# Side-chain preferences of a minibinder against a bacterial HEPN domain-containing protein

A phenylalanine, set beside a second one on the same helix, is the most distinctive residue of the site examined here. The site belongs to a bacterial HEPN domain-containing protein, and the design directed against it is a minibinder of 74 residues. All structures and mutational effects described here come from computation, and none has been measured in an experiment.

Target sequence: MSEEKRRREAKRWLRQADDDLEAAHALFVAGKYAQACFFAQQAAEKALKALWFAADLDPWGHSVYRLIVELPQPLRHELEPLQQAALALDKLYVPTRYPDALGELTPAEAYTRPEAERALAEAHAILDAVRSQLDR

Starting binder sequence: DEDEELVLDIFVDAETGTAKSVIVPAGEEDEDEDEEGVLVLRFRFNPTAVPIDPSIIEVLAERAKAKAARLRAQ

Backbone model:
């Protein structure tokens, strides 16, 4: 795939990530914090896949953290500061293996406004970092 | 578990601006286009962890329509 075609594909994925993050903000305003968190994770996942396509690599999987740590150098080093944000985003949607411990809580009770705010900020940081790399 | 994940796809008709949503098991989603319109939003979820009810679909459909309108204005 030519460099120009790779850059166009990467920008298409990044635009989708931007739209997912906008959806997450709309869900946050609507008080749907669990869904806002998950859309923030989706946005970050798509943004990192954009970097993979720009590097002519085939991304796979849904872990934001793995999409960072499996990048080739120098991209892996450039995105190292975002590893904790990526890990935090991944942890927001892990299904519990102990339903009795969480069985009293609905998703609306289990996901709080501060958690959604952090997820949005973490996704924003990842999208900004990806955009910076793609603009170089 | 990965076997329990679903995908929510929202398609928007480029001419009418109407939205259609489809939920399918992960791995069975369609291409970026179908006979009803252009894929605008794709959201992977586990229904046990992240419930998607009609009010959520309505919020997402409005965002998809806004995105489609922006793309037409370009």
């Amino acid at each position: 795939m030519s460099e120009e075609k790779r850059r166009r594909e990467a920008k298409r994925w990044l635009r989708q990530a931007d739209d997912d993050l906008e959806a997450a903000h709309a869900l946050f305003v609507a008080g749907k914090y669990a869904q806002a968190c998950f859309f923030a994770q989706q946005a970050a996942e798509k943004a990192l896949k954009a970097l993979w396509f720009a590097a002519d690599l085939d991304p796979w999987g849904h872990s934001v953290y793995r999409l960072i740590v499996e990048l080739p150098q120098p991209l892996r080093h450039e995105l190292e500061p975002l590893q904790q944000a990526a890990l935090a985003l991944d942890k927001l949607y892990v299904p519990t293996r102990y339903p009795d411990a969480l069985g009293e809580l609905t998703p609306a009770e289990a996901y709080t406004r501060p958690e959604a705010e952090r997820a949005l900020a973490e996704a924003h940081a990842i999208l900004d970092a990806v955009r910076s790399q793609l603009d170089r | 578990d990965e076997d329990e994940e679903l995908v929510l796809d929202i398609f928007v008709d480029a001419e009418t601006g109407t939205a259609k949503s489809v939920i399918v098991p992960a791995g069975e989603e369609d291409e970026d286009e179908d006979e009803e319109g252009v894929l605008v939003l794709r959201f992977r979820f586990n229904p046990t962890a992240v419930p998607i009810d009609p009010s959520i679909i309505e919020v997402l459909a409005e965002r998809a329509k806004a995105k489609a309108a922006r793309l037409r204005a370009q």

In the starting model, the binder's third strand lays Phe43 and Phe45 on target Phe39 and Phe38, respectively. The loop that follows meets target Gln35 and Phe38, and the binder's helix covers target Ala23, Ala26 and Leu27 while forming salt bridges with target Asp19 and Glu22. Each round mutates the best design so far and is judged against it.

(1) The first round tests p.Leu41Val + p.Phe43Gln + p.Arg70Val. On the binder's third strand, Leu41 has no steady partner and Phe43 rests on target Phe39, while Arg70 in the binder's helix grazes target Glu22. The combination is predicted to be very harmful, and the variant cannot be placed on the target with confidence. Loss of the aromatic contact is a plausible cause, although the effects of the three mutations cannot be separated.

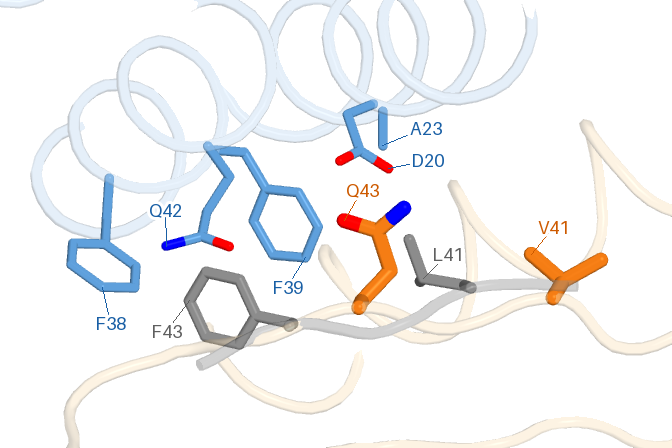
Binder mutations p.Phe43Gln and p.Leu41Val are laid onto the earlier pose beside target Asp20, Ala23, Phe38, Phe39 and Gln42, with old side chains gray, new ones orange and target residues blue. These views use one predicted model apiece and draw its polar contacts as dashes; the text follows the consensus of the predictions, so the two can differ.

(2) The single mutation p.Phe43Asp replaces the binder ring that lies on target Phe39 with a short, acidic side chain. It is predicted to diminish binding. No reliable bound arrangement emerges, so new contacts cannot be described. A carboxylate is costly to remove from water and is probably a poor partner for the target's nonpolar ring.

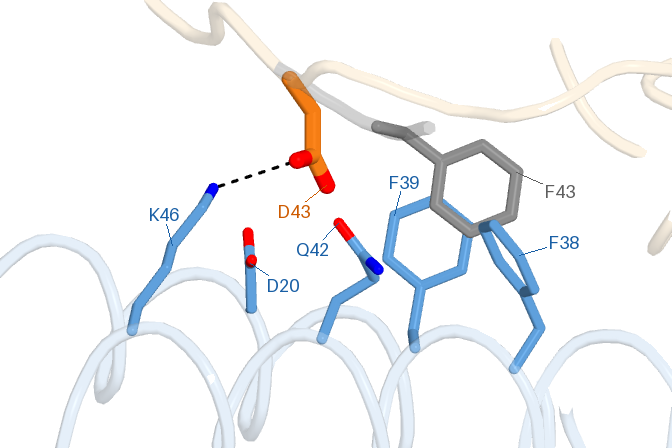
Binder mutation p.Phe43Asp is shown with target Asp20, Phe38, Phe39, Gln42 and Lys46.

(3) This round combines p.Arg42Val + p.Phe43Trp + p.Phe45Gly, all on the third strand. Binder Arg42 brushes target Asp20 and Lys46, and the two binder phenylalanines sit against target Phe39 and Phe38. The set is predicted to be severely damaging and leaves the binder's placement uncertain. Glycine removes a ring and may loosen the strand, while tryptophan may crowd the neighbouring contact, but no single mutation can be blamed.

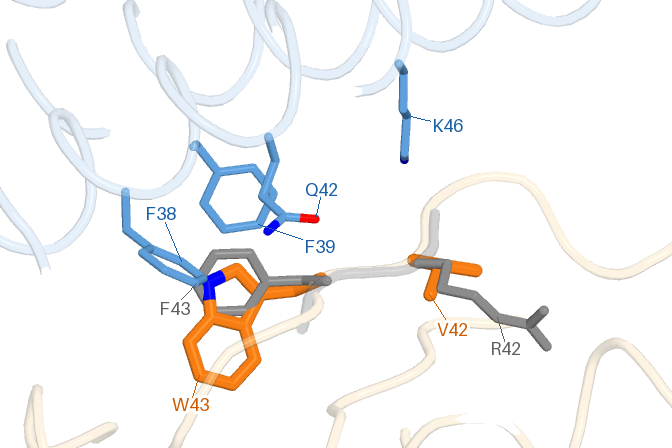
Binder mutations p.Phe43Trp and p.Arg42Val are laid onto the earlier pose beside target Phe38, Phe39, Gln42 and Lys46.

(4) The starting design next receives p.Ala14Ile + p.Ala49Leu + p.Ile56Val. Of the binder's two loop alanines, Ala14 makes no steady contact and Ala49 just reaches target Pro107, while Ile56 in the helix leans on target Leu27, Lys32 and Gln35. Together the mutations are predicted to be beneficial, and all three are carried forward. Binder Ile14 still lacks a steady partner, Leu49 lies against target Pro95 and Thr96, and Val56 retains target Lys32 and Gln35. Elsewhere, binder Ser55 gains a hydrogen bond to target Lys32, and binder Val59 reaches target Ala30. Leucine may add buried surface while valine lets the helix settle, though neither contribution is isolated.

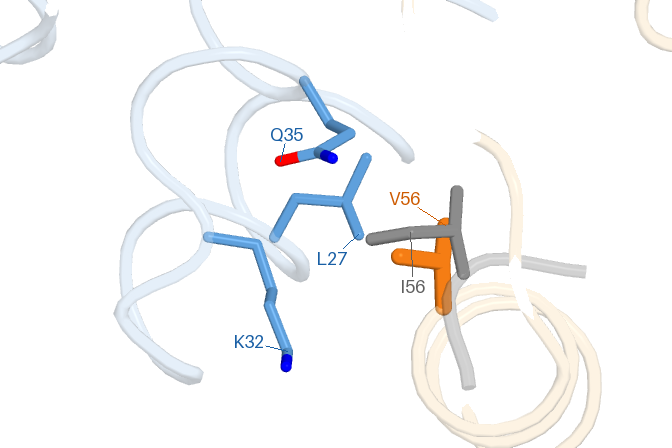
Binder mutation p.Ile56Val is shown with target Leu27, Lys32 and Gln35.

(5) The mutation p.Leu41Tyr enlarges a strand residue that now lightly touches target Asp19. It is predicted to be deleterious and is not kept. The tyrosine lies against that aspartate, the backbone of binder Arg42 forms a hydrogen bond with target Lys46, and binder Phe43 and Leu60 pick up target Asp20 and Phe39, respectively. These gains do not explain the result, though shielding an acidic group from water with a ring may carry a cost.

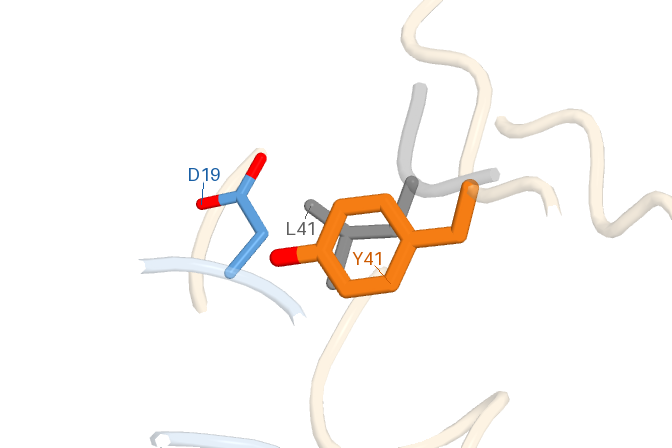
Binder mutation p.Leu41Tyr is shown with target Asp19.

(6) With p.Arg44Lys, one basic strand residue replaces another. Binder Arg44 has a salt bridge with target Glu45 and a hydrogen bond to target His62 in the starting model, but in the best design so far it only skims target Phe38, Phe39 and Gln42. The exchange is predicted to be neutral, and arginine stays. Lysine skims the same residues, suggesting that little here depends on arginine's particular shape.

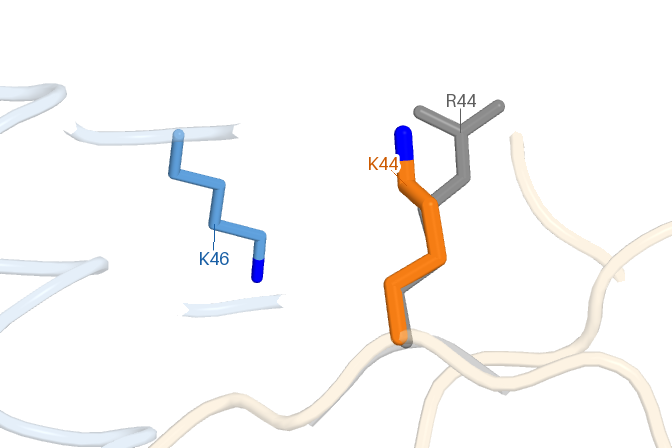
Binder mutation p.Arg44Lys is shown with target Lys46.

(7) In the binder's helix, p.Ser55Asn alters the residue that forms a hydrogen bond with target Lys32. The mutation is predicted to be harmful, so serine is retained. Asparagine makes only glancing contact with the lysine. Although its amide can accept a hydrogen bond, the longer side chain probably holds its oxygen in a less suitable place.

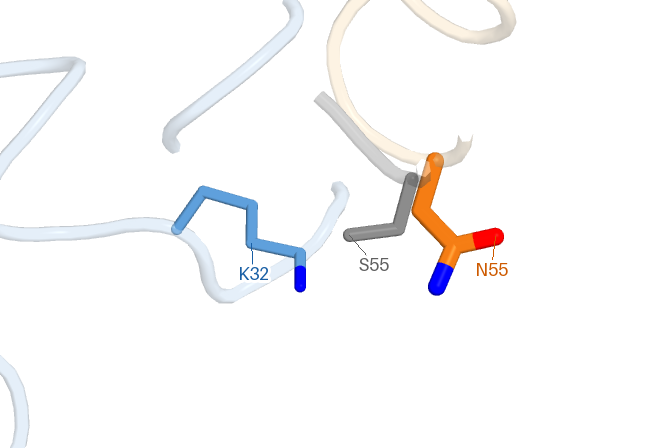
Binder mutation p.Ser55Asn is shown with target Lys32.

(8) Near the binder's amino terminus, p.Glu5Leu changes a loop residue in marginal contact with target His62. It is predicted to diminish binding and is set aside. Leucine finds no steady partner. So faint a contact explains little, but the glutamate may offer some electrostatic attraction or simply suit a solvated loop better.

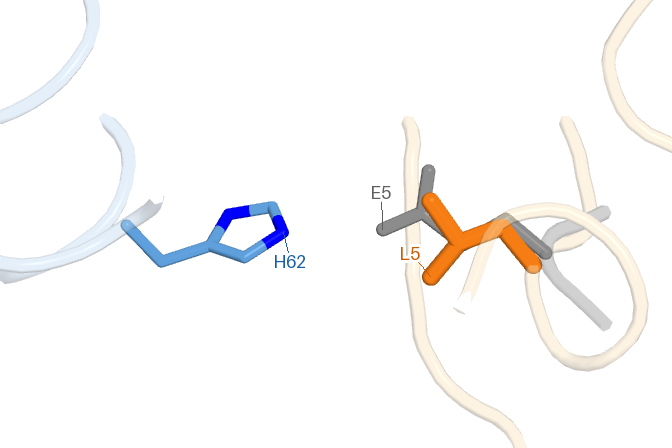
Binder mutation p.Glu5Leu is shown with target His62.

(9) The mutation p.Leu60Gly removes a helix side chain that nestles against target Ala23 and Leu27. It is predicted to be strongly deleterious, and no dependable model of the complex results. Glycine probably leaves a gap over this hydrophobic surface, and its flexibility may also destabilize the binder's helix.

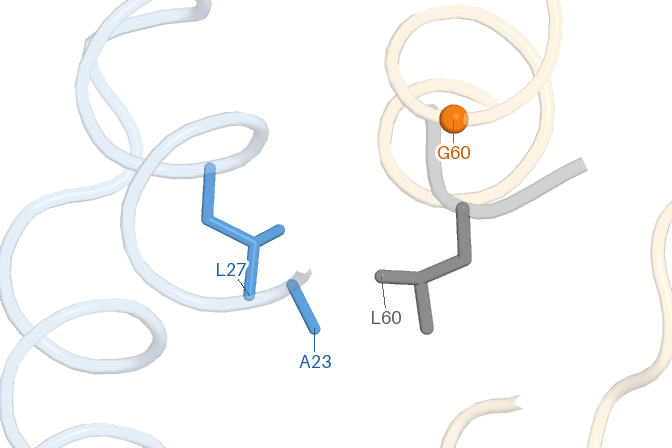
Binder mutation p.Leu60Gly is shown with target Ala23 and Leu27.

(10) One helical turn earlier, p.Val56Leu lengthens the residue seated on target Lys32 and Gln35. This is predicted to diminish binding sharply. Leucine contacts target Leu27 and Gln35, binder Phe45 shifts from target Phe38 to Phe39, and the backbone of binder Pro51 loses its hydrogen bond to target Gln35. The longer, differently branched side chain appears to displace the binder, with effects reaching the loop and strand.

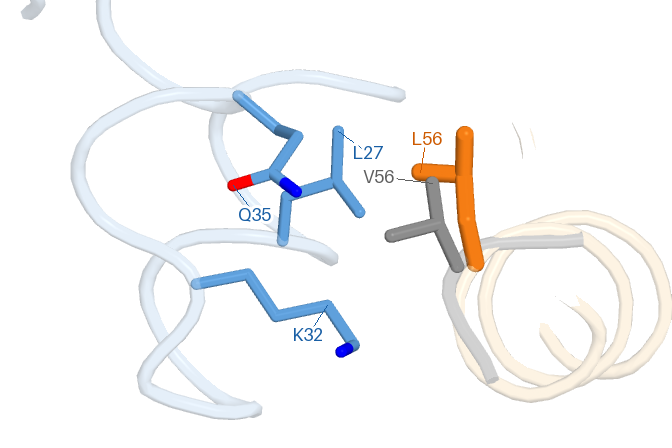
Binder mutation p.Val56Leu is shown with target Leu27, Lys32 and Gln35.

(11) The loop mutation p.Pro51Phe replaces a residue that rests on target Pro107 and bonds through its backbone to target Gln35. It is predicted to boost binding and becomes part of the best design so far. Binder Phe51 preserves the hydrogen bond without any close packing of its own, while binder Leu49 gains contact with target Phe38. The benefit may therefore be indirect, with the loop adjusting once proline's constraint is lifted.

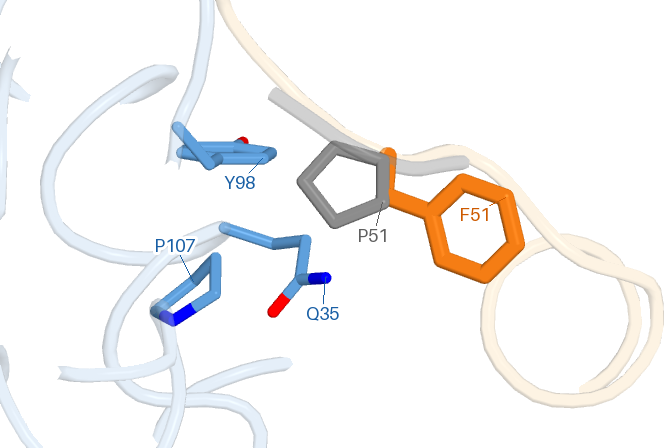
Binder mutation p.Pro51Phe is shown with target Gln35, Tyr98 and Pro107.

(12) In the same loop, p.Val50Ala shortens a side chain lying against target Gln35 and Phe38. The change is predicted to be highly damaging. Alanine still meets the ring but no longer presses on the glutamine, which suggests that valine's branches are needed to fill the space between them.

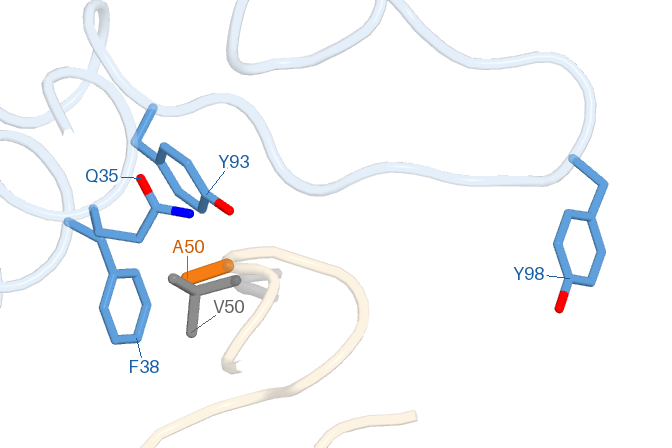
Binder mutation p.Val50Ala is shown with target Gln35, Phe38, Tyr93 and Tyr98.

(13) The mutation p.Val50Phe puts a ring in place of the same valine, at its contact with target Gln35 and Phe38. It is predicted to be very harmful, and valine remains. Phenylalanine keeps both partners, but binder Ile52 loses its contact with target Phe39. The added bulk probably props the loop away from the surface, so this position appears sensitive to size in both directions.

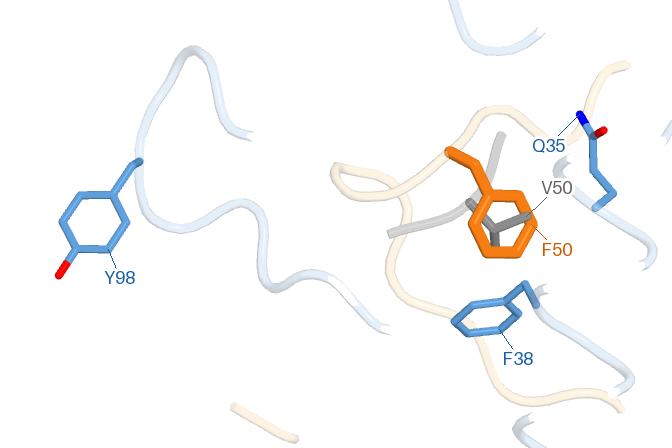
Binder mutation p.Val50Phe is shown with target Gln35, Phe38 and Tyr98.

(14) This round joins p.Phe43His + p.Asn46Met + p.Val56Ser, spanning strand, loop and helix. Binder Phe43 covers target Ala23 and Phe39, binder Asn46 grazes target Phe38, and binder Val56 sits on target Lys32 and Gln35. The combination is predicted to be strongly deleterious. The histidine keeps target Phe39 and forms a hydrogen bond with target Asp20, but the methionine only brushes target Phe38 and Tyr93, and the serine scarcely reaches target Leu27, Lys32 and Gln35. Binder Leu49 gains target Arg97, and binder Asp53 forms a salt bridge with target Lys32. These additions seemingly fail to repay the lost nonpolar packing, though each mutation's share is unknown.

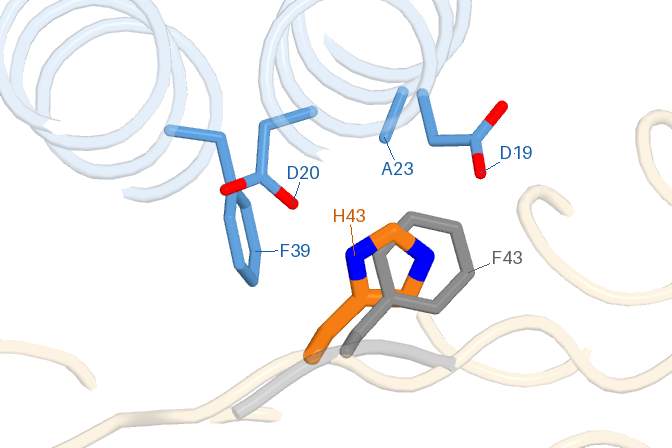
Binder mutation p.Phe43His is shown with target Asp19, Asp20, Ala23 and Phe39.

(15) The mutation p.Leu49Trp enlarges the loop residue that now sits among target Phe38, Tyr93 and Pro95. It is predicted to be severely damaging and is discarded. Tryptophan makes only light contact with target Pro107 and Tyr111, while binder Val50 and Ile52 lose their packing against target Phe38 and Phe39, respectively. The indole is probably too large for leucine's place and disturbs the neighbouring loop residues.

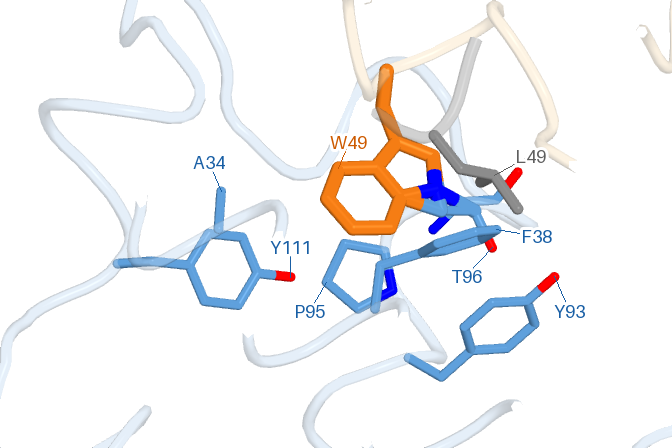
Binder mutation p.Leu49Trp is shown, with the old binder laid onto the new pose, beside target Ala34, Phe38, Tyr93, Pro95, Thr96 and Tyr111.

(16) In the helix, p.Arg63His replaces a residue that lies along target Glu22 and forms a salt bridge with it. The mutation is predicted to be advantageous and is kept. Histidine fits against target Glu22 and Ala26, while binder Lys67 gives up its salt bridge with target Asp19 and is paired with target Glu22. A compact ring may suit the shallow surface at the alanine better than a long, flexible chain does.

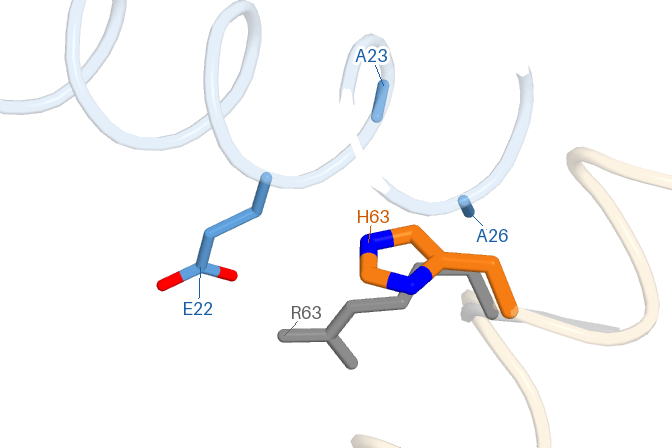
Binder mutation p.Arg63His is shown with target Glu22, Ala23 and Ala26.

The best design overall carries p.Ala14Ile + p.Ala49Leu + p.Pro51Phe + p.Ile56Val + p.Arg63His. Together these are predicted to boost binding greatly over the starting design, and the interface is modelled with confidence.

Final binder sequence: DEDEELVLDIFVDIETGTAKSVIVPAGEEDEDEDEEGVLVLRFRFNPTLVFIDPSVIEVLAEHAKAKAARLRAQ

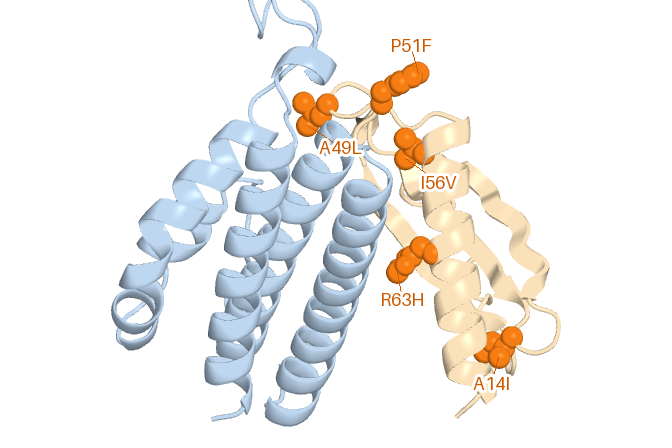
The whole final complex is shown with the target in pale blue, the binder in pale orange and the side chains that differ from the start as orange spheres.

The predictions favour a binder that covers target Phe38, Phe39 and the adjoining helical surface with closely fitted nonpolar side chains. On the binder's strand these are Phe43 and Phe45, although the latter is never mutated alone. In its loop they are the medium-sized Leu49, Val50 and Ile52, with phenylalanine preferred to proline at position 51, whose backbone bonds to target Gln35. Along its helix, Val56 fits against target Lys32 and Gln35, while binder Val59 and Leu60 cover the patch around target Leu27. At the polar margin, the predictions favour a small hydrogen-bonding serine at binder position 55 for target Lys32, and histidine at binder position 63 beside target Glu22. They argue against an acidic residue at binder position 43, bulky rings at 41, 49 or 50, leucine at 5 or 56, and truncation at 50 or 60. Across this surface, fit appears to count for more than added bulk or extra polar contacts.